How can a small protein hold on to the edge of a β-sheet? An exposed strand offers backbone hydrogen bonds, but the side chains around it mix oily surfaces with charges, and each needs a suitable partner. This was the problem posed by a UspA domain-containing protein from Liquorilactobacillus nagelii. Nothing here was measured: the structures and the effects on binding were all predicted.

The target sequence: MTQPYQRILFATDQSENNITALERTAEYANKNNIQLDILYVLDPAIAGFGNTQIELSSESLYHLEEKSIGQLEIIKRRLIISGSSIYQVHVHLRIGDPRIIVAQEFPTEYQNDLIVLSSSRKNHLQRFFTGSVSSYVIKNAQADVVVMH

The starting 94-residue minibinder: DRDRDRDRDRDRFRFDFREFEEEEEEEEDDGGRFRFSVARISDNEDTVKLLLLIQTPNGDIYSRNIEIPPDSNAYRDAIRYFIPVAVQFLGGDQ

The two are predicted to dock like this:
């Protein structure tokens, strides 16, 4: 039976709790010969909020970008070791509002027809229904959306 | 509340996003079955935008937005096509 998806977007927050959801998604994509885009969105507003008086200069943002790209390449390497195709798994970094980027901008550019998000906690479901990134994506994306726990 | 109650009676399988948080926590014990919901997101003269939702017992959510003509029964076909796709992804086997 043919499944309908050609290109999946997985939006990661790069936490360790995302890895199970990502591995489930990659296994599905590999089994069905589907392209997989793994995306991290670096939000400058949130990145500065968690720091204790670290100034969000261009230099500080550059270091965050460099670290984030490195973590994405580690994730890709891990999936390839687990059996994913190097030609089908792609990693991406974007800077900006994750709601807009995940729901609209990225899928318009890459033509993803499925968006996958993960939640590691039940209180995330409560935030999901009160305006979280997942709630925005579910309401506004043209693609199908999965939120994994 | 009357609008909320009226919406629940019409669409027994839909989430009410503004109030679902409280009900979802109380329904954790009902975790042996899938939940299917349909919610109306927007209306205009030409289209109705519907949100189709399935929630698994372990809390995964699968959703699709559709646009159909007003007063159309095409949503039944959309549901019929959506459920197998969601189940295939969630179940893994064909």
């Amino acid at each position: 039976m043919t499944q309908p998806y050609q290109r999946i977007l997985f939006a990661t927050d790069q936490s360790e709790n995302n890895i199970t959801a990502l591995e489930r998604t990659a296994e599905y994509a590999n089994k069905n010969n589907i392209q997989l885009d793994i995306l991290y969105v670096l939000d400058p507003a949130i990145a500065g909020f968690g720091n204790t008086q670290i100034e969000l200069s261009s230099e500080s943002l550059y270091h965050l970008e460099e670290k984030s790209i490195g973590q994405l390449e580690i994730i890709k390497r891990r999936l390839i070791i687990s059996g994913s195709s190097i030609y089908q798994v792609h990693v991406h970094l974007r800077i900006g509002d994750p709601r807009i980027i995940v729901a609209q901008e990225f899928p318009t550019e890459y033509q993803n027809d499925l968006i996958v998000l993960s939640s590691s906690r039940k209180n995330h479901l409560q935030r999901f229904f009160t305006g979280s990134v997942s709630s925005y994506v579910i309401k506004n994306a043209q693609a199908d959306v999965v939120v994994m726990h | 509340d009357r609008d909320r109650d009226r919406d629940r009676d019409r669409d027994r399988f839909r989430f009410d996003f503004r109030e679902f948080e409280e009900e979802e926590e109380e329904e954790e014990d009902d975790g042996g079955r899938f939940r299917f919901s349909v919610a109306r997101i927007s209306d205009n003269e030409d289209t109705v935008k519907l949100l189709l939702l399935i929630q698994t017992p372990n809390g995964d959510i699968y959703s699709r937005n559709i646009e159909i003509p007003p007063d159309s029964n095409a949503y039944r076909d959309a549901i019929r096509y959506f459920i197998p796709v969601a189940v295939q992804f969630l179940g893994g086997d064909q």

In the starting model, the binder's third strand paired with target Val145 and Val147, flanked by salt bridges from binder Asp60 to target Arg24 and from binder Arg64 to target Asp144. Phe89, on the binder's third helix, lay against target Tyr28, Leu114, Val146 and Met148. We will compare each candidate with its parent, the best design up to that point.

## Candidate 1

With F17Y, predicted binding was unchanged. Phe17, in the binder's second helix, had rested against target Phe129, whereas tyrosine found no lasting partner. That aromatic contact apparently mattered little, and the parent stayed.

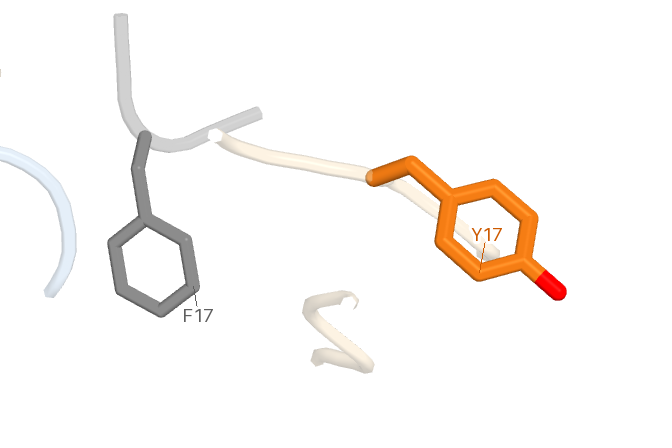
F17Y, with no target residue near enough to draw; in the close-ups, old side chains are gray, new ones orange and target residues blue. In every panel, a dashed line is a polar contact in that particular model; only those that persist from model to model count as bonds in the text.

## Candidate 2

D93L came out ahead in the prediction. Asp93, in the binder's terminal loop, had formed a salt bridge with target Lys31; leucine instead settled against target Tyr28 and Met148. Covering those hydrophobic side chains was probably worth more than an ion pair competing with water. The binder also moved, bringing its Gln55 to target Asn123 and Leu125. This became the parent.

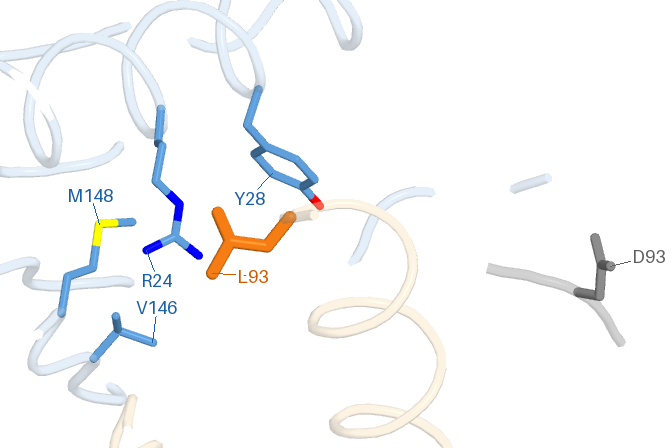
D93L with target Arg24, Tyr28, Val146 and Met148.

## Candidate 3

Together, R10K, R14A and L93K sent computed binding sharply down. Binder positions 10 and 14 had no persistent target contact before or after. Lys93 gave up leucine's hold on target Tyr28 and Met148, and the binder shifted. A charge ill suited to that patch is the likeliest explanation, although it was not tested alone.

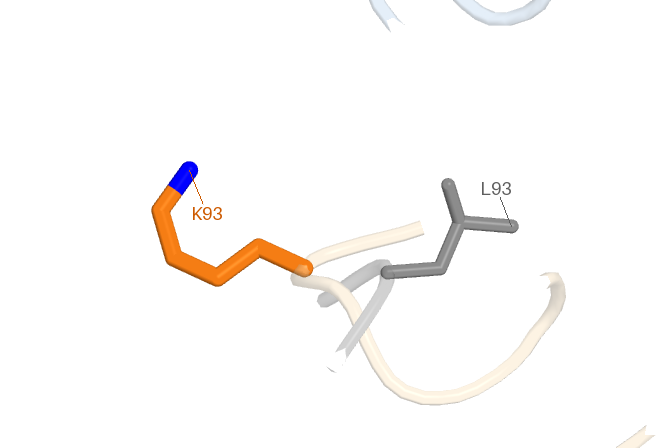
L93K, with no target residue near enough to draw.

## Candidate 4

I54V ranked lower. Neither side chain, on the binder's second strand, consistently touched the target, so direct contacts do not explain this. The binder did move, separating its Ile41 from target Lys139; perhaps the missing methyl group had helped support its fold.

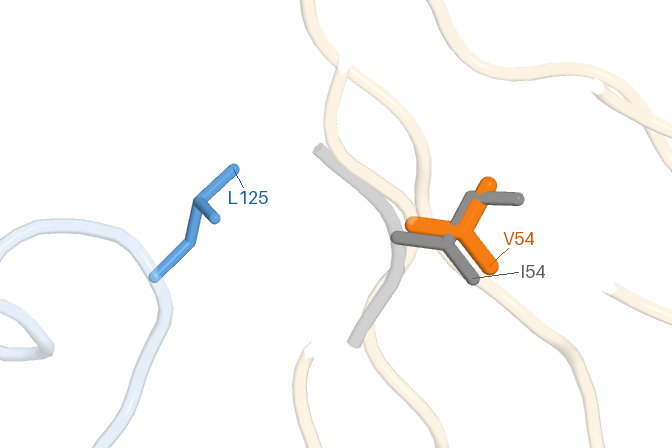
I54V with target Leu125.

## Candidate 5

The combination of I41E, L51P and F89H was predicted to be severely damaging. On the binder's first two strands, Glu41 lost the contact with target Lys139, and Pro51 only grazed target Ile138, which leucine had covered. His89 hydrogen-bonded to target Tyr5 but abandoned Tyr28, Leu114 and Val146. Proline disrupts strands, and histidine is smaller and more polar than phenylalanine, so several causes were plausible.

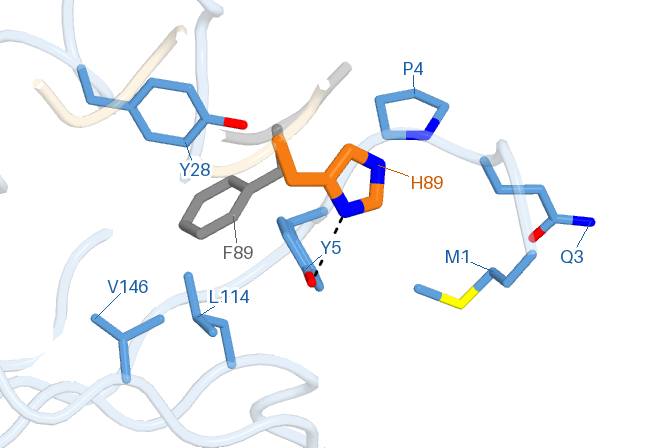
F89H with target residues including Tyr5, Tyr28, Leu114 and Val146.

## Candidate 6

R64Y on its own greatly reduced predicted binding. Arg64, on the binder's pairing strand, had lain against target Asp144 and formed a salt bridge with it. With tyrosine, which cannot supply that positive charge, no reliable binding arrangement emerged. The ion pair thus appeared to be an important anchor.

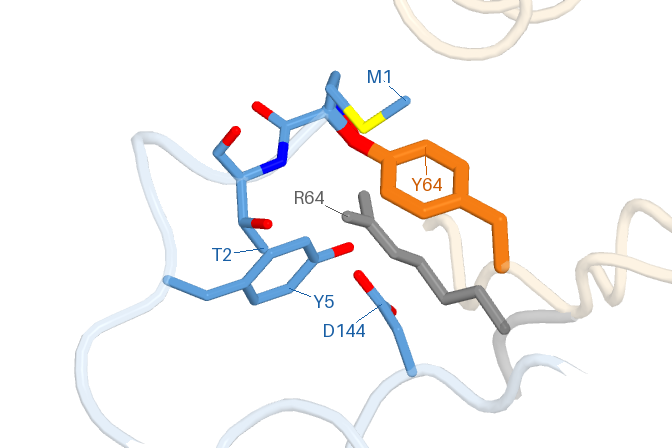
R64Y with target Met1, Thr2, Tyr5 and Asp144.

## Candidate 7

R10N, L51K and L93I fell far behind in the prediction. Binder position 10 remained uninvolved. Lys51 kept touching target Ile138, hydrogen-bonded to its backbone and reached Lys139, while Ile93 added target Arg24 and Thr25 to leucine's partners. Yet the binder shifted, and its Ile41 and Lys49 lost target Lys139. Putting a lysine beside that lysine may have been costly, though isoleucine's different shape could also have contributed.

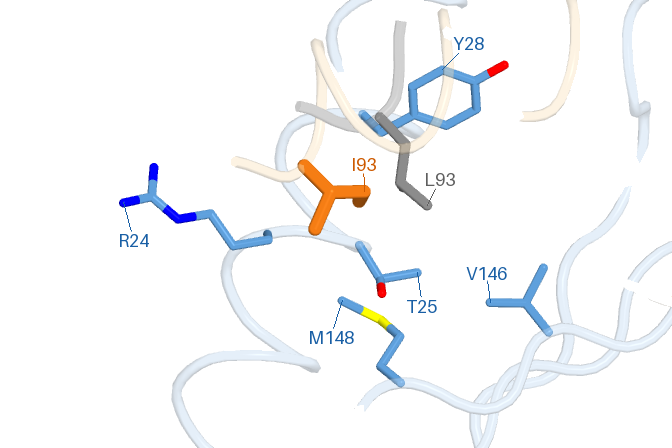
L93I with target Arg24, Thr25, Tyr28, Val146 and Met148.

## Candidate 8

With R8Y, Y62L and Q94N, computed binding went up. Position 8, in the binder's first helix, made no lasting target contact either way. On the pairing strand, Leu62 retained target Val146 while surrendering tyrosine's hydrogen bonds to target Tyr5 and Asp144. At the binder's tip, where glutamine had been unengaged, Asn94 hydrogen-bonded to target Glu27 and, through its backbone, to Arg24.

Backbone bonds also appeared from binder Ser63 to target Val145 and from binder Gly92 to target Lys31. A better-seated strand or a secured tail could explain the gain, but no substitution could be credited alone. All three passed into the new parent.

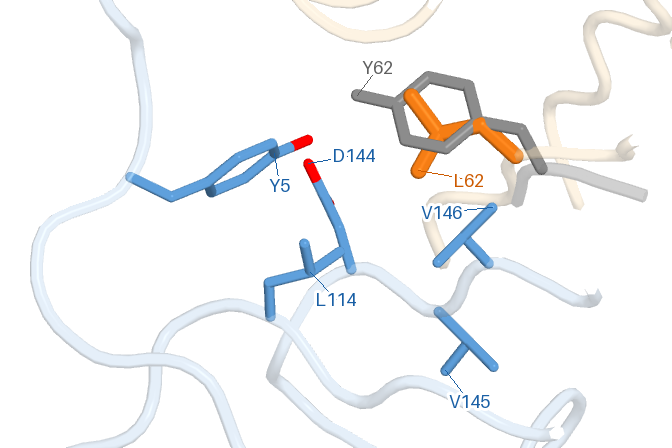
Y62L with target Tyr5, Leu114, Asp144, Val145 and Val146.

## Candidate 9

F17D, E21R and I41V were predicted to be tolerated, without displacing the parent. Binder Phe17 had by now no regular target partner, and neither did Asp17 or either residue at 21. Val41 preserved isoleucine's contact with target Lys139, suggesting that a smaller branched side chain sufficed.

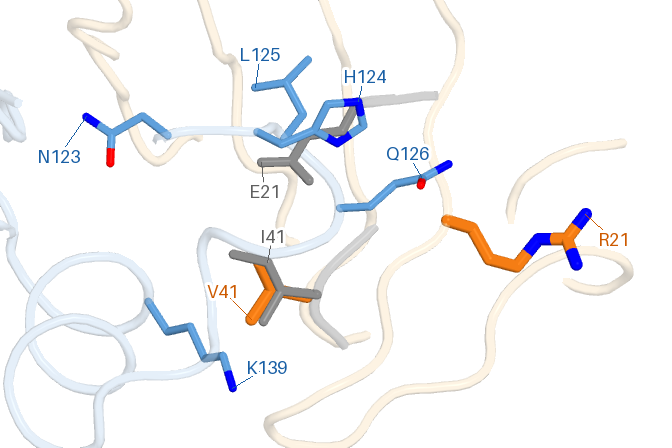
I41V and E21R with target residues including Leu125, Gln126 and Lys139.

## Candidate 10

Predicted binding was reduced by F17Y, L51Q and I61M. Binder position 17 stayed out of contact. Gln51 replaced leucine's packing against target Ile138 with a hydrogen bond to its backbone. Met61 kept the strand pairing, but its side chain leaned on target Val147 rather than Leu125. Either altered hydrophobic contact might have been responsible, and the binder shifted as well.

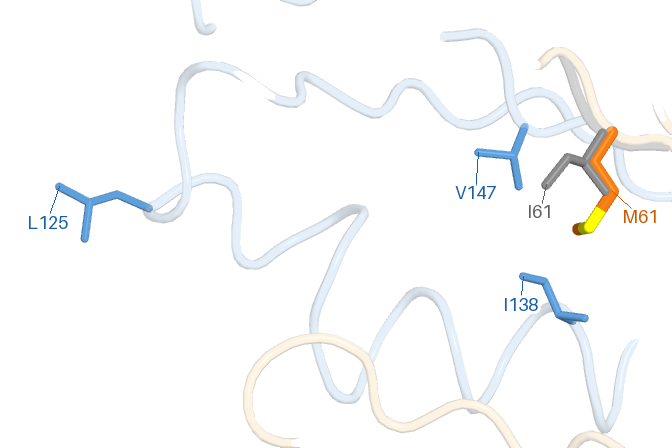
I61M with target Leu125, Ile138 and Val147.

## Candidate 11

F17Y, R64E and F89Y ranked far lower, with no trustworthy complex to inspect. F17Y had been neutral earlier. Glu64 would put a negative charge where arginine had paired with target Asp144, and Tyr89 would bring a hydroxyl into phenylalanine's largely hydrophobic site. Charge repulsion fitted the earlier result at 64, but the effects could not be separated.

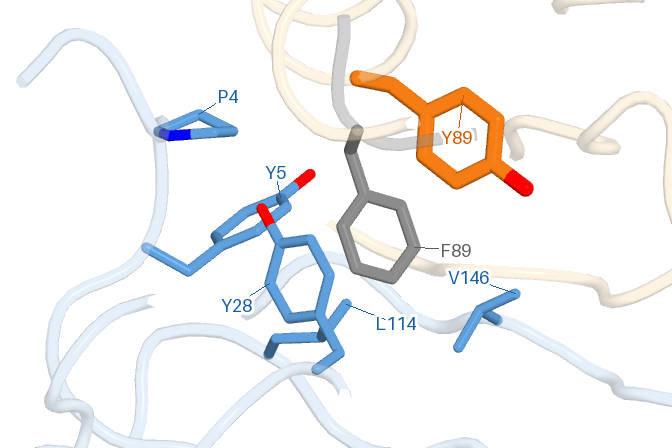
F89Y laid onto the parent's pose, with target Pro4, Tyr5, Tyr28, Leu114 and Val146.

## Candidate 12

R6F left computed binding about level. Neither arginine nor phenylalanine engaged the target from this spot in the binder's first helix, so the added ring had nothing on the target to cover. The parent was retained.

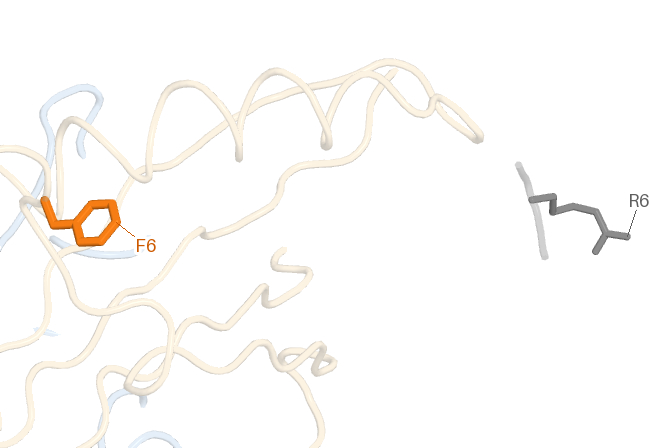
R6F, with no target residue near enough to draw.

## Candidate 13

For I41R, L62V and L93Y, the prediction was a steep drop in binding. Binder Val62 still met target Val146, but Arg41 lost target Lys139, and Tyr93 lost target Tyr28 and Met148. The binder moved and shed hydrogen bonds, including that from its Ser63 side chain to target Val145. Like charges near 41 and excess bulk at 93 were both possible causes.

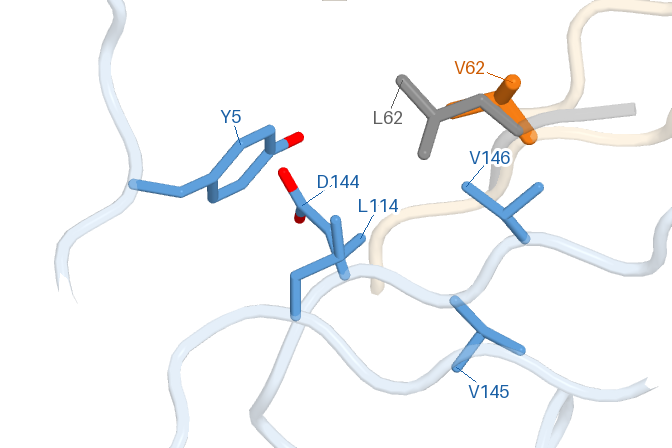
L62V with target Tyr5, Leu114, Asp144, Val145 and Val146.

## Candidate 14

Q88E made no appreciable difference to predicted binding and was not kept. Gln88, in the binder's third helix, had hydrogen-bonded to the backbone of target Thr2 and rested against Pro4. Glutamate, lacking the amide donor, merely brushed both, so these contacts seemed dispensable.

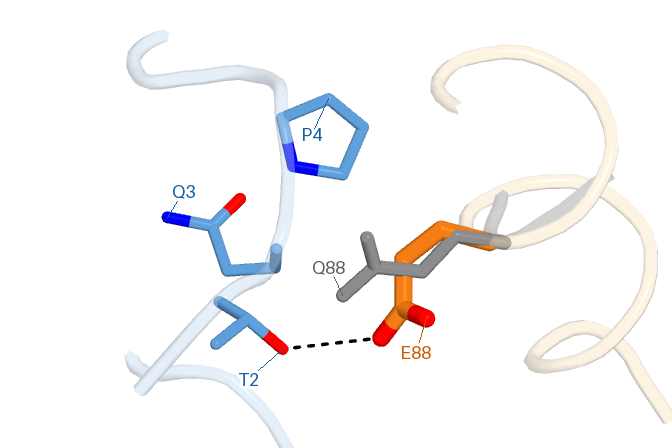
Q88E with target Thr2, Gln3 and Pro4.

## Candidate 15

F20Y, R64L and Q88H came out far behind in the prediction. Binder position 20 had no persistent partner with either ring. Leu64 still touched target Asp144 but could form no salt bridge, and His88 left target Thr2 and Pro4 for Tyr28 as the binder repositioned. The missing charge at 64 was again a suspect, though not isolated here.

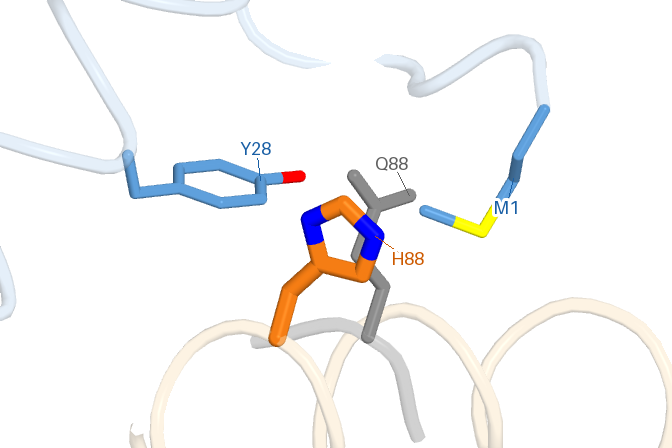
Q88H with target Met1 and Tyr28.

## Candidate 16

K49R ranked alongside the parent, which stayed. From the binder's second strand, arginine donated a hydrogen bond to the backbone of target Lys139, just as lysine had. Either long, basic side chain evidently could do the job.

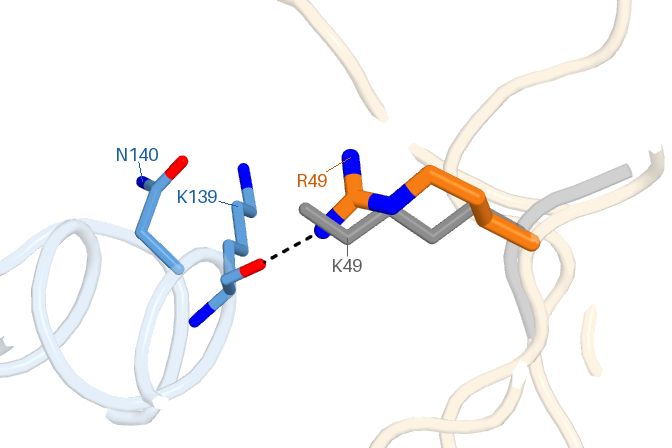
K49R with target Lys139 and Asn140.

## Candidate 17

Predicted binding held steady with L90S, and it was not adopted. Leu90, in the binder's third helix, had only skimmed target Val146, and serine lost that contact. The binder shifted, breaking hydrogen bonds from its Gln88 and Asn94, which cautions against crediting the earlier gain to Asn94's bonds alone.

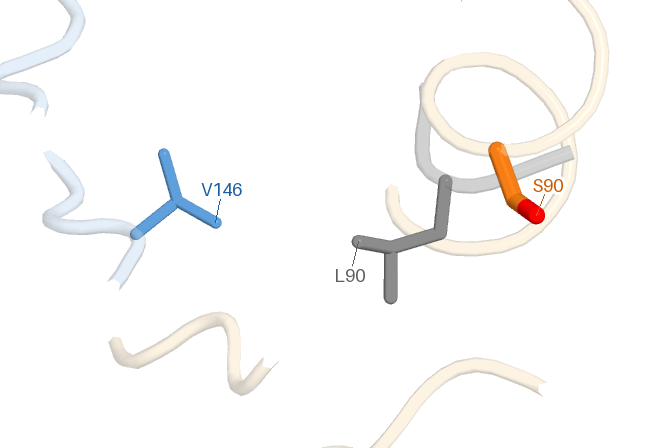
L90S with target Val146.

## What the predictions favored

The best design overall was candidate 8, carrying R8Y, Y62L, D93L and Q94N. It ranked far above the start, with a confidently predicted interface.

Its sequence: DRDRDRDYDRDRFRFDFREFEEEEEEEEDDGGRFRFSVARISDNEDTVKLLLLIQTPNGDILSRNIEIPPDSNAYRDAIRYFIPVAVQFLGGLN

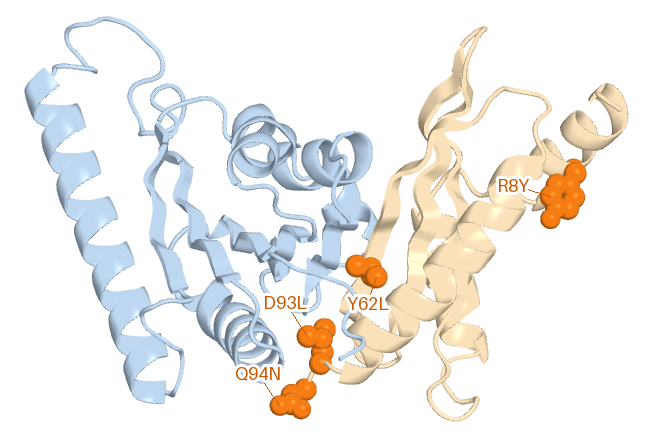
The final complex, with the target pale blue, the binder pale orange and side chains that differ from the start as orange spheres.

So what did this target want? The predictions favored a strand paired through binder Ile61 and Ser63 with target Val147 and Val145, with Leu62 over target Val146 and Asp60 opposite target Arg24. The clearest evidence, from single substitutions, supported Arg64 facing target Asp144, Leu93 covering target Tyr28 and Met148, and Ile54 in an apparently indirect role.

Combined substitutions suggested, less firmly, keeping binder Phe89 in its hydrophobic site, Leu51 against target Ile138, and isoleucine or valine at 41 beside target Lys139. Lysine or arginine served at binder position 49, and positions 6, 17, 88 and 90 tolerated the changes tried alone. The things to avoid, by these predictions, were losing the positive charge at 64, placing charged or polar groups at 41, 51 or 89, and replacing Leu93, even with another hydrophobic residue.